# Mutating a minibinder against TsaE

The target is the tRNA threonylcarbamoyladenosine biosynthesis protein TsaE from Actinomycetota, possibly one domain of it: MDDAELRITADPQETAQLAADLARALTPGDVVLISGDLGAGKTTFVRGACRALGITGRVTSPTFTIVRRYEDGRVPVSHLDLYRLADGVDDAALLEDELSADRVAFIEWPSAGLGGLAEERIAARVHLEHLPGERRSVRIERRAA

The starting binder has 63 residues: QSERERIIQEFKAFLRRVNEYYDKKDAADDDDYDDDDDAADDADARKSLEMILYYKRKLKAAQ

Folding the sequences together gives this model.
């Protein structure tokens, strides 16, 4: 097991800050896989990471658009939500440009159909779970240095 | 192959147009949890999803 961490966050701001801390280490070509149930904080996490990358524009869930691009930070970002691509087949081919080595990608609801994605590109796997109130359990498995 | 490559390029062009459309819509971030339930769920968003699924079917059929 690589650098794994479990954090309990008190509110959305703390969840976003945890993501900002992760984002400081991200470089072009890195992919972050983000899992969790509906409302667990996935997009809040992505927004926190994006702010740390210098992105100031709108960051909202791409559940129905599948892909959002954010180009105004220190590195181009692709924000993906694969929930509606149920079978995962051909996702890597269709999303090739979004997963290019010159971008950072945040993928909500990662699918098994990303089998063409090299493991060394996955900088972190993040899993969020609900706790009572605004608290969240955030598990982060980082790529070994 | 040429047919698969054509379908992939059409899909990529479609995604660019969808992204440009939604980039123009104003939305404010806030401090509340703002996950999947804040996604645009309107007729345009549902049509975009239908087209994306259409391209997936075409690509699968072209294998």
């Amino acid at each position: 097991m690589d650098d794994a961490e479990l954090r309990i966050t008190a509110d959305p701001q703390e969840t976003a800050q945890l993501a900002a801390d992760l984002a400081r280490a991200l470089t072009p070509g890195d992919v972050v896989l983000i899992s969790g149930d509906l409302g667990a904080g996935k997009t809040t996490f992505v927004r926190g990471a994006c702010r740390a990358l210098g992105i100031t524009g709108r960051v909202t869930s791409p559940t129905f658009t599948i892909v959002r691009r954010y180009e105004d930070g220190r590195v181009p970002v692709s924000h993906l939500d694969l929930y509606r691509l149920a079978d995962g087949v051909d996702d890597a081919a269709l999303l090739e440009d979004e997963l290019s080595a010159d971008r950072v990608a945040f993928i909500e609801w990662p699918s098994a159909g990303l089998g063409g994605l090299a493991e060394e590109r996955i900088a972190a796997r993040v899993h969020l779970e609900h706790l009572p109130g605004e608290r969240r359990s955030v598990r982060i498995e980082r790529r070994a240095a | 192959q040429s047919e698969r490559e054509r379908i992939i390029q059409e899909f990529k062009a479609f995604l660019r147009r969808v992204n440009e459309y939604y980039d123009k819509k104003d939305a404010a971030d806030d401090d509340d949890y703002d996950d999947d339930d804040d996604a645009a769920d309107d007729a345009d968003a549902r049509k975009s999803l239908e087209m994306i699924l259409y391209y997936k079917r075409k690509l699968k059929a072209a294998q």

The site combines an exposed target stretch around Phe64, Thr65 and Ile66, the basic Arg68, and an acidic region surrounding Leu94. The binder meets it with two helices joined by an aspartate-rich loop. All structures and binding effects here come from computation, not measurement. Each mutant is made from and compared with the incumbent, the best design so far.

## F11R + D41M

Binder Phe11, in helix 1, rests on target Leu94, and loop residue Asp41 on target Phe64. What happens with arginine and methionine in their places?

Prediction: Computed binding goes down, and no reliable bound arrangement emerges. A charge probably suits the leucine less than an aromatic ring does, though either mutation could be responsible.

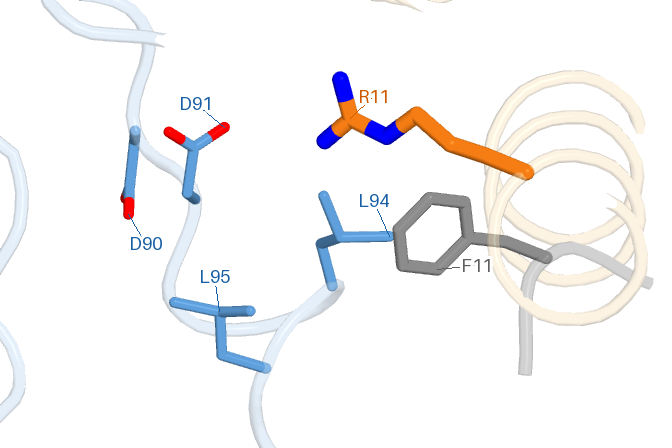
F11R near target Asp90, Asp91, Leu94 and Leu95, with the old side chain gray, the new one orange and target residues blue. Throughout, dashed lines are the polar contacts of just the one model drawn; only those that persist from model to model count as bonds in the text.

## D37E + L59I

Binder loop residue Asp37 grazes target Leu38, while Leu59 in helix 2 lies against target Asp90 and Leu94. How do two conservative mutations fare?

Prediction: Predicted affinity falls. The mutant cannot be placed with confidence, so contacts do not explain the loss.

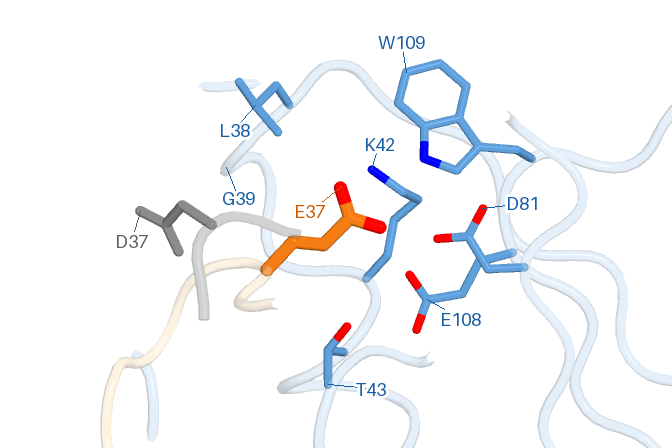
D37E, overlaid on the earlier design's pose, near target Leu38, Lys42 and Thr43.

## D23Y + I52N + K56Y

Binder Asp23, in helix 1, pairs with target Arg68. In helix 2, Ile52 touches target Ile66, while Lys56 forms salt bridges with target Asp87 and Asp91. What follows from replacing all three?

Prediction: This is a poorer predicted binder, with no dependable pose. Losing charge pairs and a hydrophobic contact together is a plausible cause.

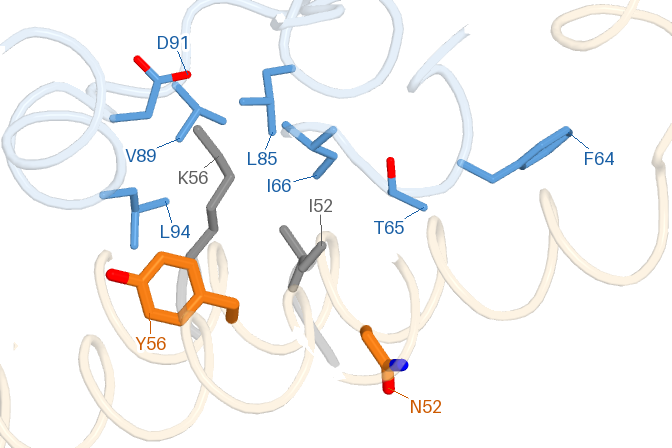
K56Y and I52N among target Ile66, Leu85, Asp91 and Leu94.

## D29Q + L59H

Binder loop residue Asp29 skims target Arg51, Gly57 and Arg58, and binder Leu59 meets target Asp90 and Leu94. What do glutamine and histidine do here?

Prediction: The pair is predicted to weaken binding, and the geometry is uncertain. Both isoleucine and histidine at 59 accompany losses, which may reflect a preference for leucine's shape, but neither is tested alone.

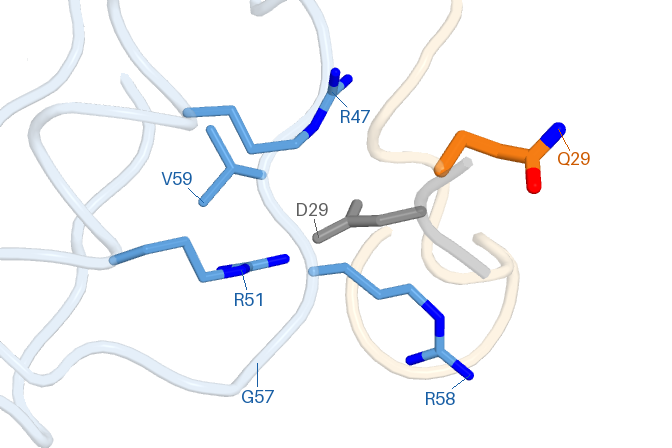
D29Q beside target Arg51, Gly57 and Arg58.

## N19W + A40I + K56H

Binder Asn19, in helix 1, hydrogen-bonds to target Arg68, and loop residue Ala40 brushes target Phe64. Besides its salt bridges, binder Lys56 bonds to the backbone of target Val89. Does adding bulk at these positions help or hurt?

Prediction: Predicted binding is reduced, without a trustworthy model of the complex. Histidine is shorter than lysine and mostly neutral, so it may serve the acidic region poorly.

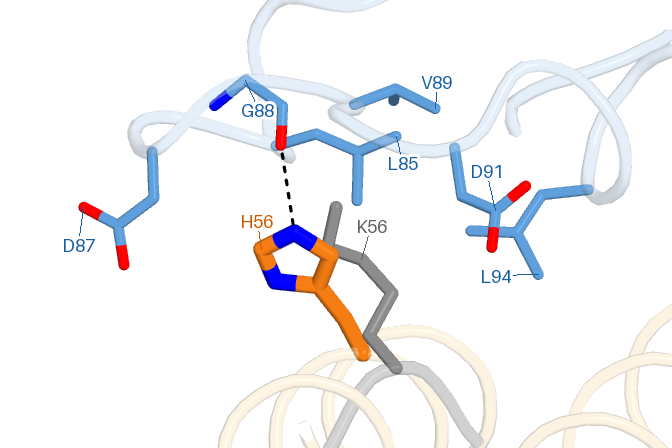
K56H facing target Asp87, Val89 and Asp91.

## D35L + K56N

Binder loop residue Asp35 lightly touches target Thr43 and Thr44. Binder Lys56 lies along target Leu85 and Leu94 as it reaches the aspartates. What if both lose their charge?

Prediction: Computed binding drops, and no convincing pose is found. Tyrosine, histidine and asparagine at 56 all lack lysine's dependable positive charge, a possible common cause, although each comes with other mutations.

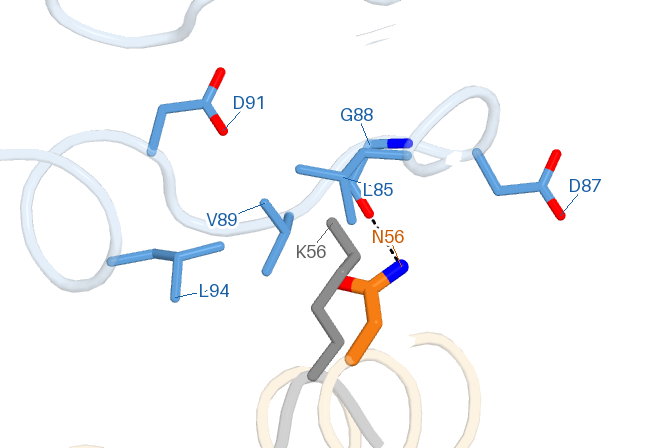
K56N with target Leu85, Asp87, Asp91 and Leu94.

## D23S + A39E

Binder Asp23 forms a salt bridge with target Arg68, and loop residue Ala39 sits against target Ser61 and Phe64. What comes of removing one carboxylate and adding another?

Prediction: Predicted affinity rises sharply, and this mutant becomes the incumbent. Ser23 makes no lasting contact, but Glu39 takes over the salt bridge to target Arg68. It also hydrogen-bonds to the target backbone at Thr63, Phe64 and Thr65 and to the Thr65 side chain, while its own backbone pairs with target Ser61.

Nearby, binder Asp37 gains contacts with target Thr43, Arg47 and Ser61, though binder Asn19 stops packing against target Arg68. Glutamate probably anchors the loop by reaching polar groups that alanine cannot, but the two mutations are not tested separately.

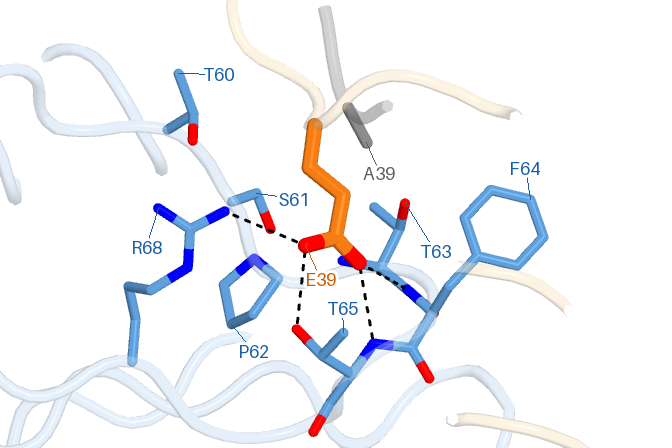
A39E beside target Ser61 through Thr65 and Arg68.

## Y22I + D30Q

Binder Tyr22, in helix 1, leans on target Thr65 and Arg68, while loop residue Asp30 has no regular partner. How do isoleucine and glutamine compare?

Prediction: The mutant is a far poorer predicted binder and cannot be reliably positioned. Isoleucine may lack the reach or polar tip that tyrosine brings to this surface.

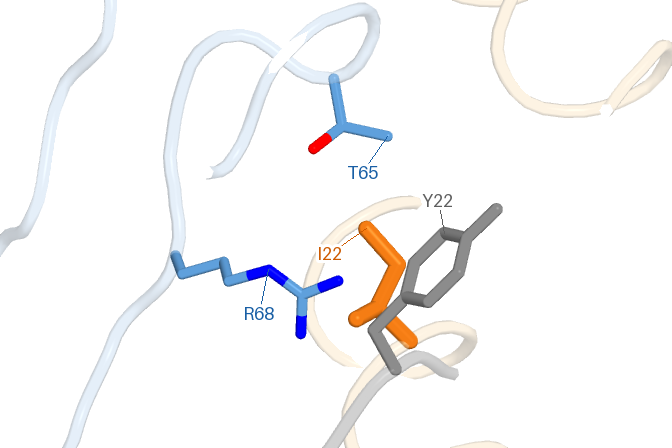
Y22I next to target Thr65 and Arg68.

## D37E + D41N

Binder Asp37 now engages target Thr43, Arg47 and Ser61, and binder Asp41 touches target Phe64. What if the first is lengthened and the second neutralized?

Prediction: Predicted binding is essentially unchanged, and the incumbent stays. Neither new residue keeps a steady contact, and binder Glu39 loses its backbone bond to target Ser61. Binder Asp38 gains a salt bridge to target Arg58, suggesting that the acidic loop can compensate by changing partners.

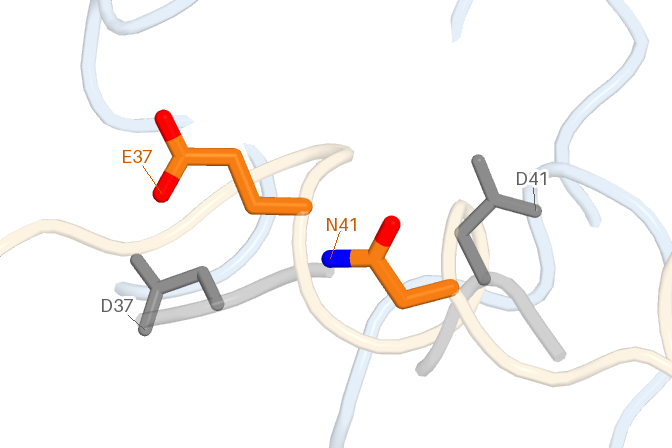
D37E and D41N, with the old binder overlaid on the new pose and no target residue close enough to draw.

## E39L + L59Y

Binder Glu39 bonds to target Thr63 through Thr65 and Arg68, while binder Leu59 contacts target Asp90 and Leu94. What is the effect of leucine at 39 and tyrosine at 59?

Prediction: Computed binding goes down steeply, leaving no credible pose. Leucine's side chain can make neither hydrogen bonds nor a salt bridge, which probably matters, and the larger ring at 59 may add to the cost.

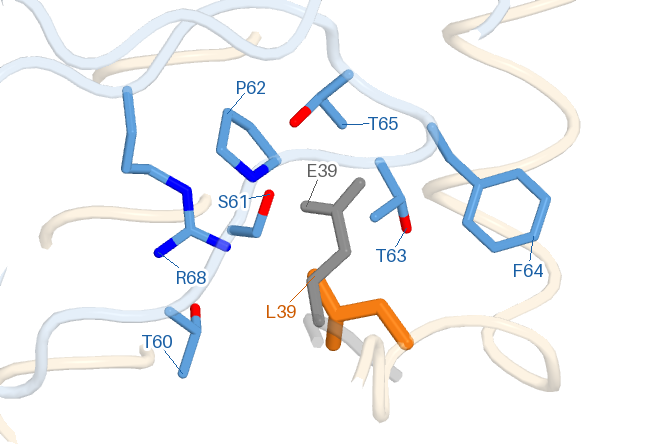
E39L, overlaid on the earlier design's pose, near target Ser61 through Thr65 and Arg68.

## D29A + D31G + L49I

In the binder loop, Asp29 just reaches target Arg58 and Asp31 has no stable partner. Leu49, in helix 2, touches target Phe64 and Arg84. What results from removing two acids and moving a side-chain branch?

Prediction: Predicted binding is improved, and all three mutations carry forward. Ile49 keeps leucine's partners and adds target Ile66, while binder Asp36 gains a backbone hydrogen bond to target Arg47. Ala29 and Gly31 make no persistent contact. A closer hydrophobic fit is plausible, but a less charged, more flexible loop could also contribute.

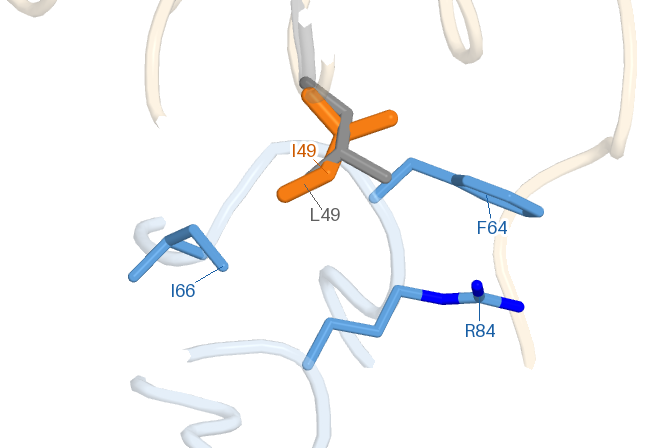
L49I against target Phe64, Ile66 and Arg84.

## A40M + S48N

Binder Ala40 grazes target Phe64, and Ser48 in helix 2 grazes target Phe64 and Thr65. How are larger side chains received?

Prediction: Predicted affinity falls greatly. Both new residues remain at the margin of contact, while binder Asp36 loses its bond to target Arg47 and binder Asp37 lets go of target Thr43 and Ser61. The harm may be indirect, through a shift of the loop.

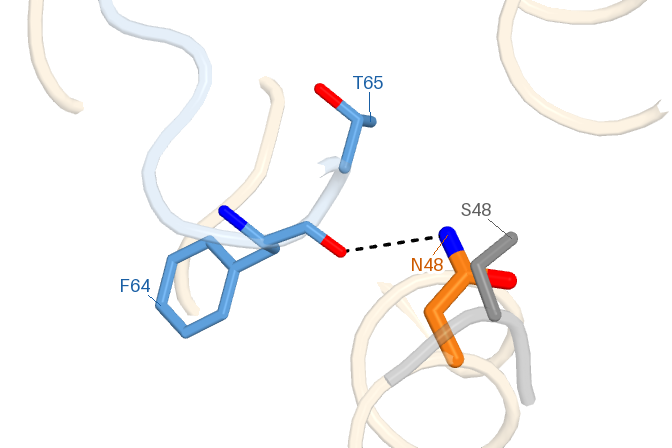
S48N near target Phe64 and Thr65.

## D30G + A40M

Binder Asp30 now brushes target Thr56, and binder Ala40 sits at the edge of target Phe64. What happens when methionine at 40 comes with glycine at 30?

Prediction: Computed binding holds about level, so the incumbent remains. Both new residues make only glancing contacts. Met40 appears tolerable, pointing to Asn48 in the previous loss, unless Gly30 compensates here.

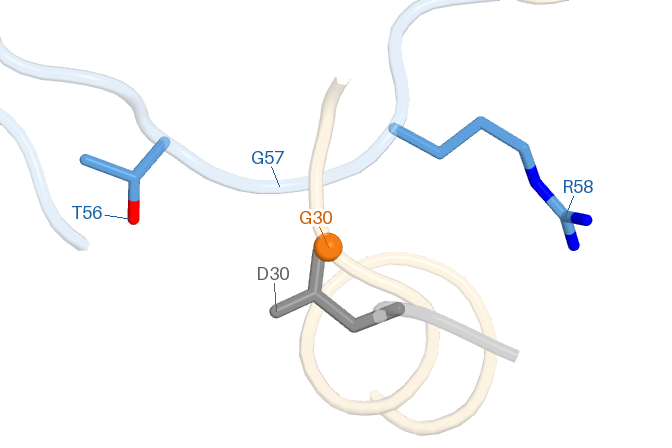
D30G alongside target Thr56, Gly57 and Arg58.

## D41M + I52N

Binder Asp41 touches target Phe64, and binder Ile52 rests on target Thr65 and Ile66. What if the first turns hydrophobic and the second polar?

Prediction: These mutations are predicted to weaken binding severely, with no well-defined complex. Since an earlier mutant gives up the Asp41 contact without cost, the loss of hydrophobic packing at 52 is the likelier cause. However, both mutants containing Met41 also lose.

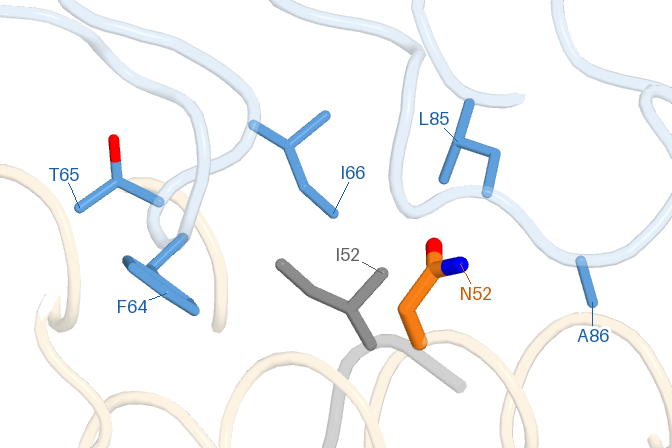
I52N near target Thr65, Ile66 and Leu85.

## Y22F + R46K

Binder Tyr22 contacts target Thr65 and Arg68. Arg46, in helix 2, lies on target Phe64, close to the like charge of target Arg84. What is expected when the ring and the charge are both retained?

Prediction: Predicted binding is greatly reduced, and the pose is unresolved. Both replacements tried at 22 lack tyrosine's hydroxyl, which may therefore matter. Arginine's flat end may also suit the target phenylalanine better than lysine does.

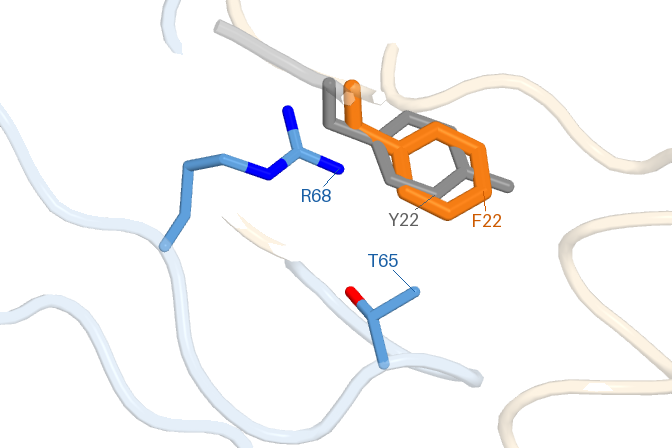
Y22F, overlaid on the earlier design's pose, with target Thr65 and Arg68.

## Q1L + Y33E + S48N

Binder Gln1, at the chain's start, and Tyr33, in the loop, have no consistent target contact. Binder Ser48 skims target Phe64 and Thr65. How does this triple mutant fare?

Prediction: It is a poorer predicted binder. Glu33 reaches target Arg58 and Asn48 stays peripheral, but binder Glu39 and Arg46 stop packing against target Phe64, and binder Asp36 loses its bond to target Arg47. Asn48 is again a suspect.

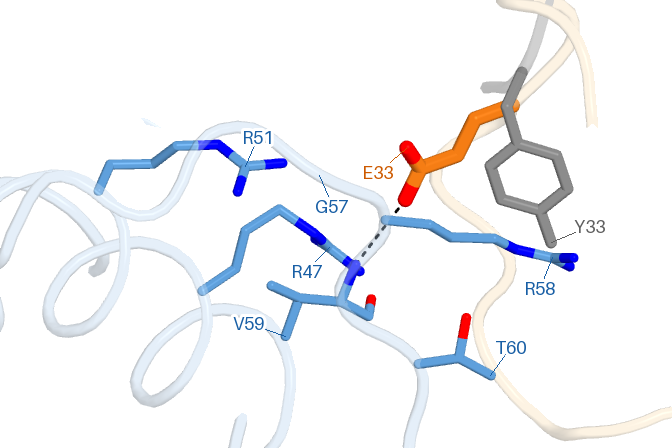
Y33E near target Arg47, Arg51 and Arg58.

## Y33W + S48T

Binder Tyr33 lacks a steady partner, and binder Ser48 only brushes target Phe64 and Thr65. What do a larger ring and an extra methyl group bring?

Prediction: Computed binding goes up, making this the incumbent. Thr48 settles against target Thr65, while Trp33 lightly touches target Arg47 and Arg51. Binder Asn19 gains a hydrogen bond to target Glu98, though binder Val18 and Ile52 lose their packing on target Thr65. Threonine may add useful surface while staying compact, but its share of the gain is not isolated.

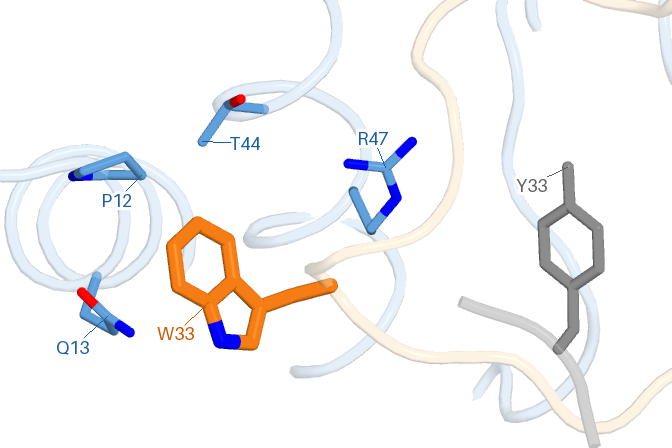
Y33W, with the old binder overlaid on the new pose, near target Pro12, Gln13, Thr44 and Arg47.

## W33E + A40M + T48N

Binder Trp33 skirts target Arg47 and Arg51, binder Ala40 grazes target Phe64, and binder Thr48 rests on target Thr65. What follows from an acid at 33 with methionine and asparagine at the others?

Prediction: Predicted affinity falls a long way. Glu33 forms a salt bridge with target Arg58, but Met40 has no stable contact, Asn48 hardly touches the target, and binder Asn19 loses its bond to target Glu98. Every mutant containing Asn48 loses, suggesting that its amide fits poorly here.

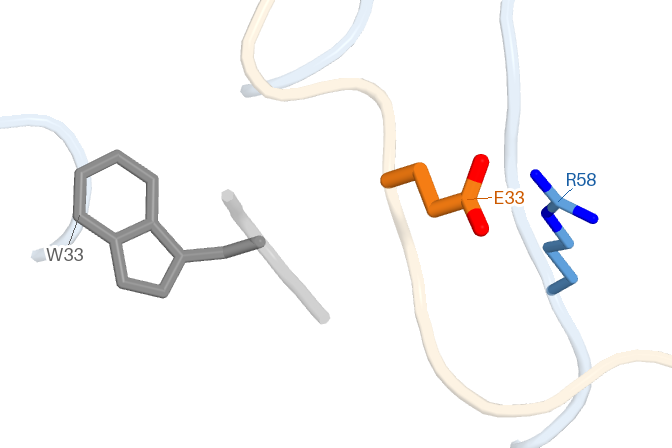
W33E, with the old binder overlaid on the new pose, beside target Arg58.

## What TsaE wants from a binder

The best design carries D23S + D29A + D31G + Y33W + A39E + S48T + L49I: QSERERIIQEFKAFLRRVNEYYSKKDAAADGDWDDDDDEADDADARKTIEMILYYKRKLKAAQ

It is a far better predicted binder than the start, with a moderately confident modelled interface.

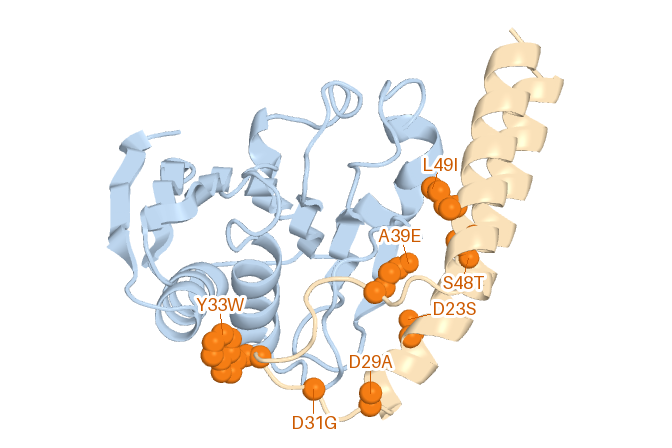
The whole final complex, with the target pale blue, the binder pale orange and side chains that differ from the start as orange spheres.

Because mutations always come in groups, preferences at single positions are inferences. The predictions favor glutamate at binder position 39, where it reaches both the target backbone around Phe64 and target Arg68. Against target Phe64, Thr65 and Ile66, they favor compact, branched side chains from helix 2: Thr48, Ile49 and Ile52.

They also favor keeping binder Tyr22 against target Thr65 and Arg68, a positive binder Lys56 facing target Asp87 and Asp91, and hydrophobic binder Phe11 and Leu59 around target Leu94. Binder loop positions 30, 37, 40 and 41 appear to accept some changes.

The predictions disfavor asparagine at binder position 48 or 52 and loss of the charge at 39 or 56. An added salt bridge at the periphery, such as that from binder Glu33, does not appear to make up for disturbed contacts elsewhere.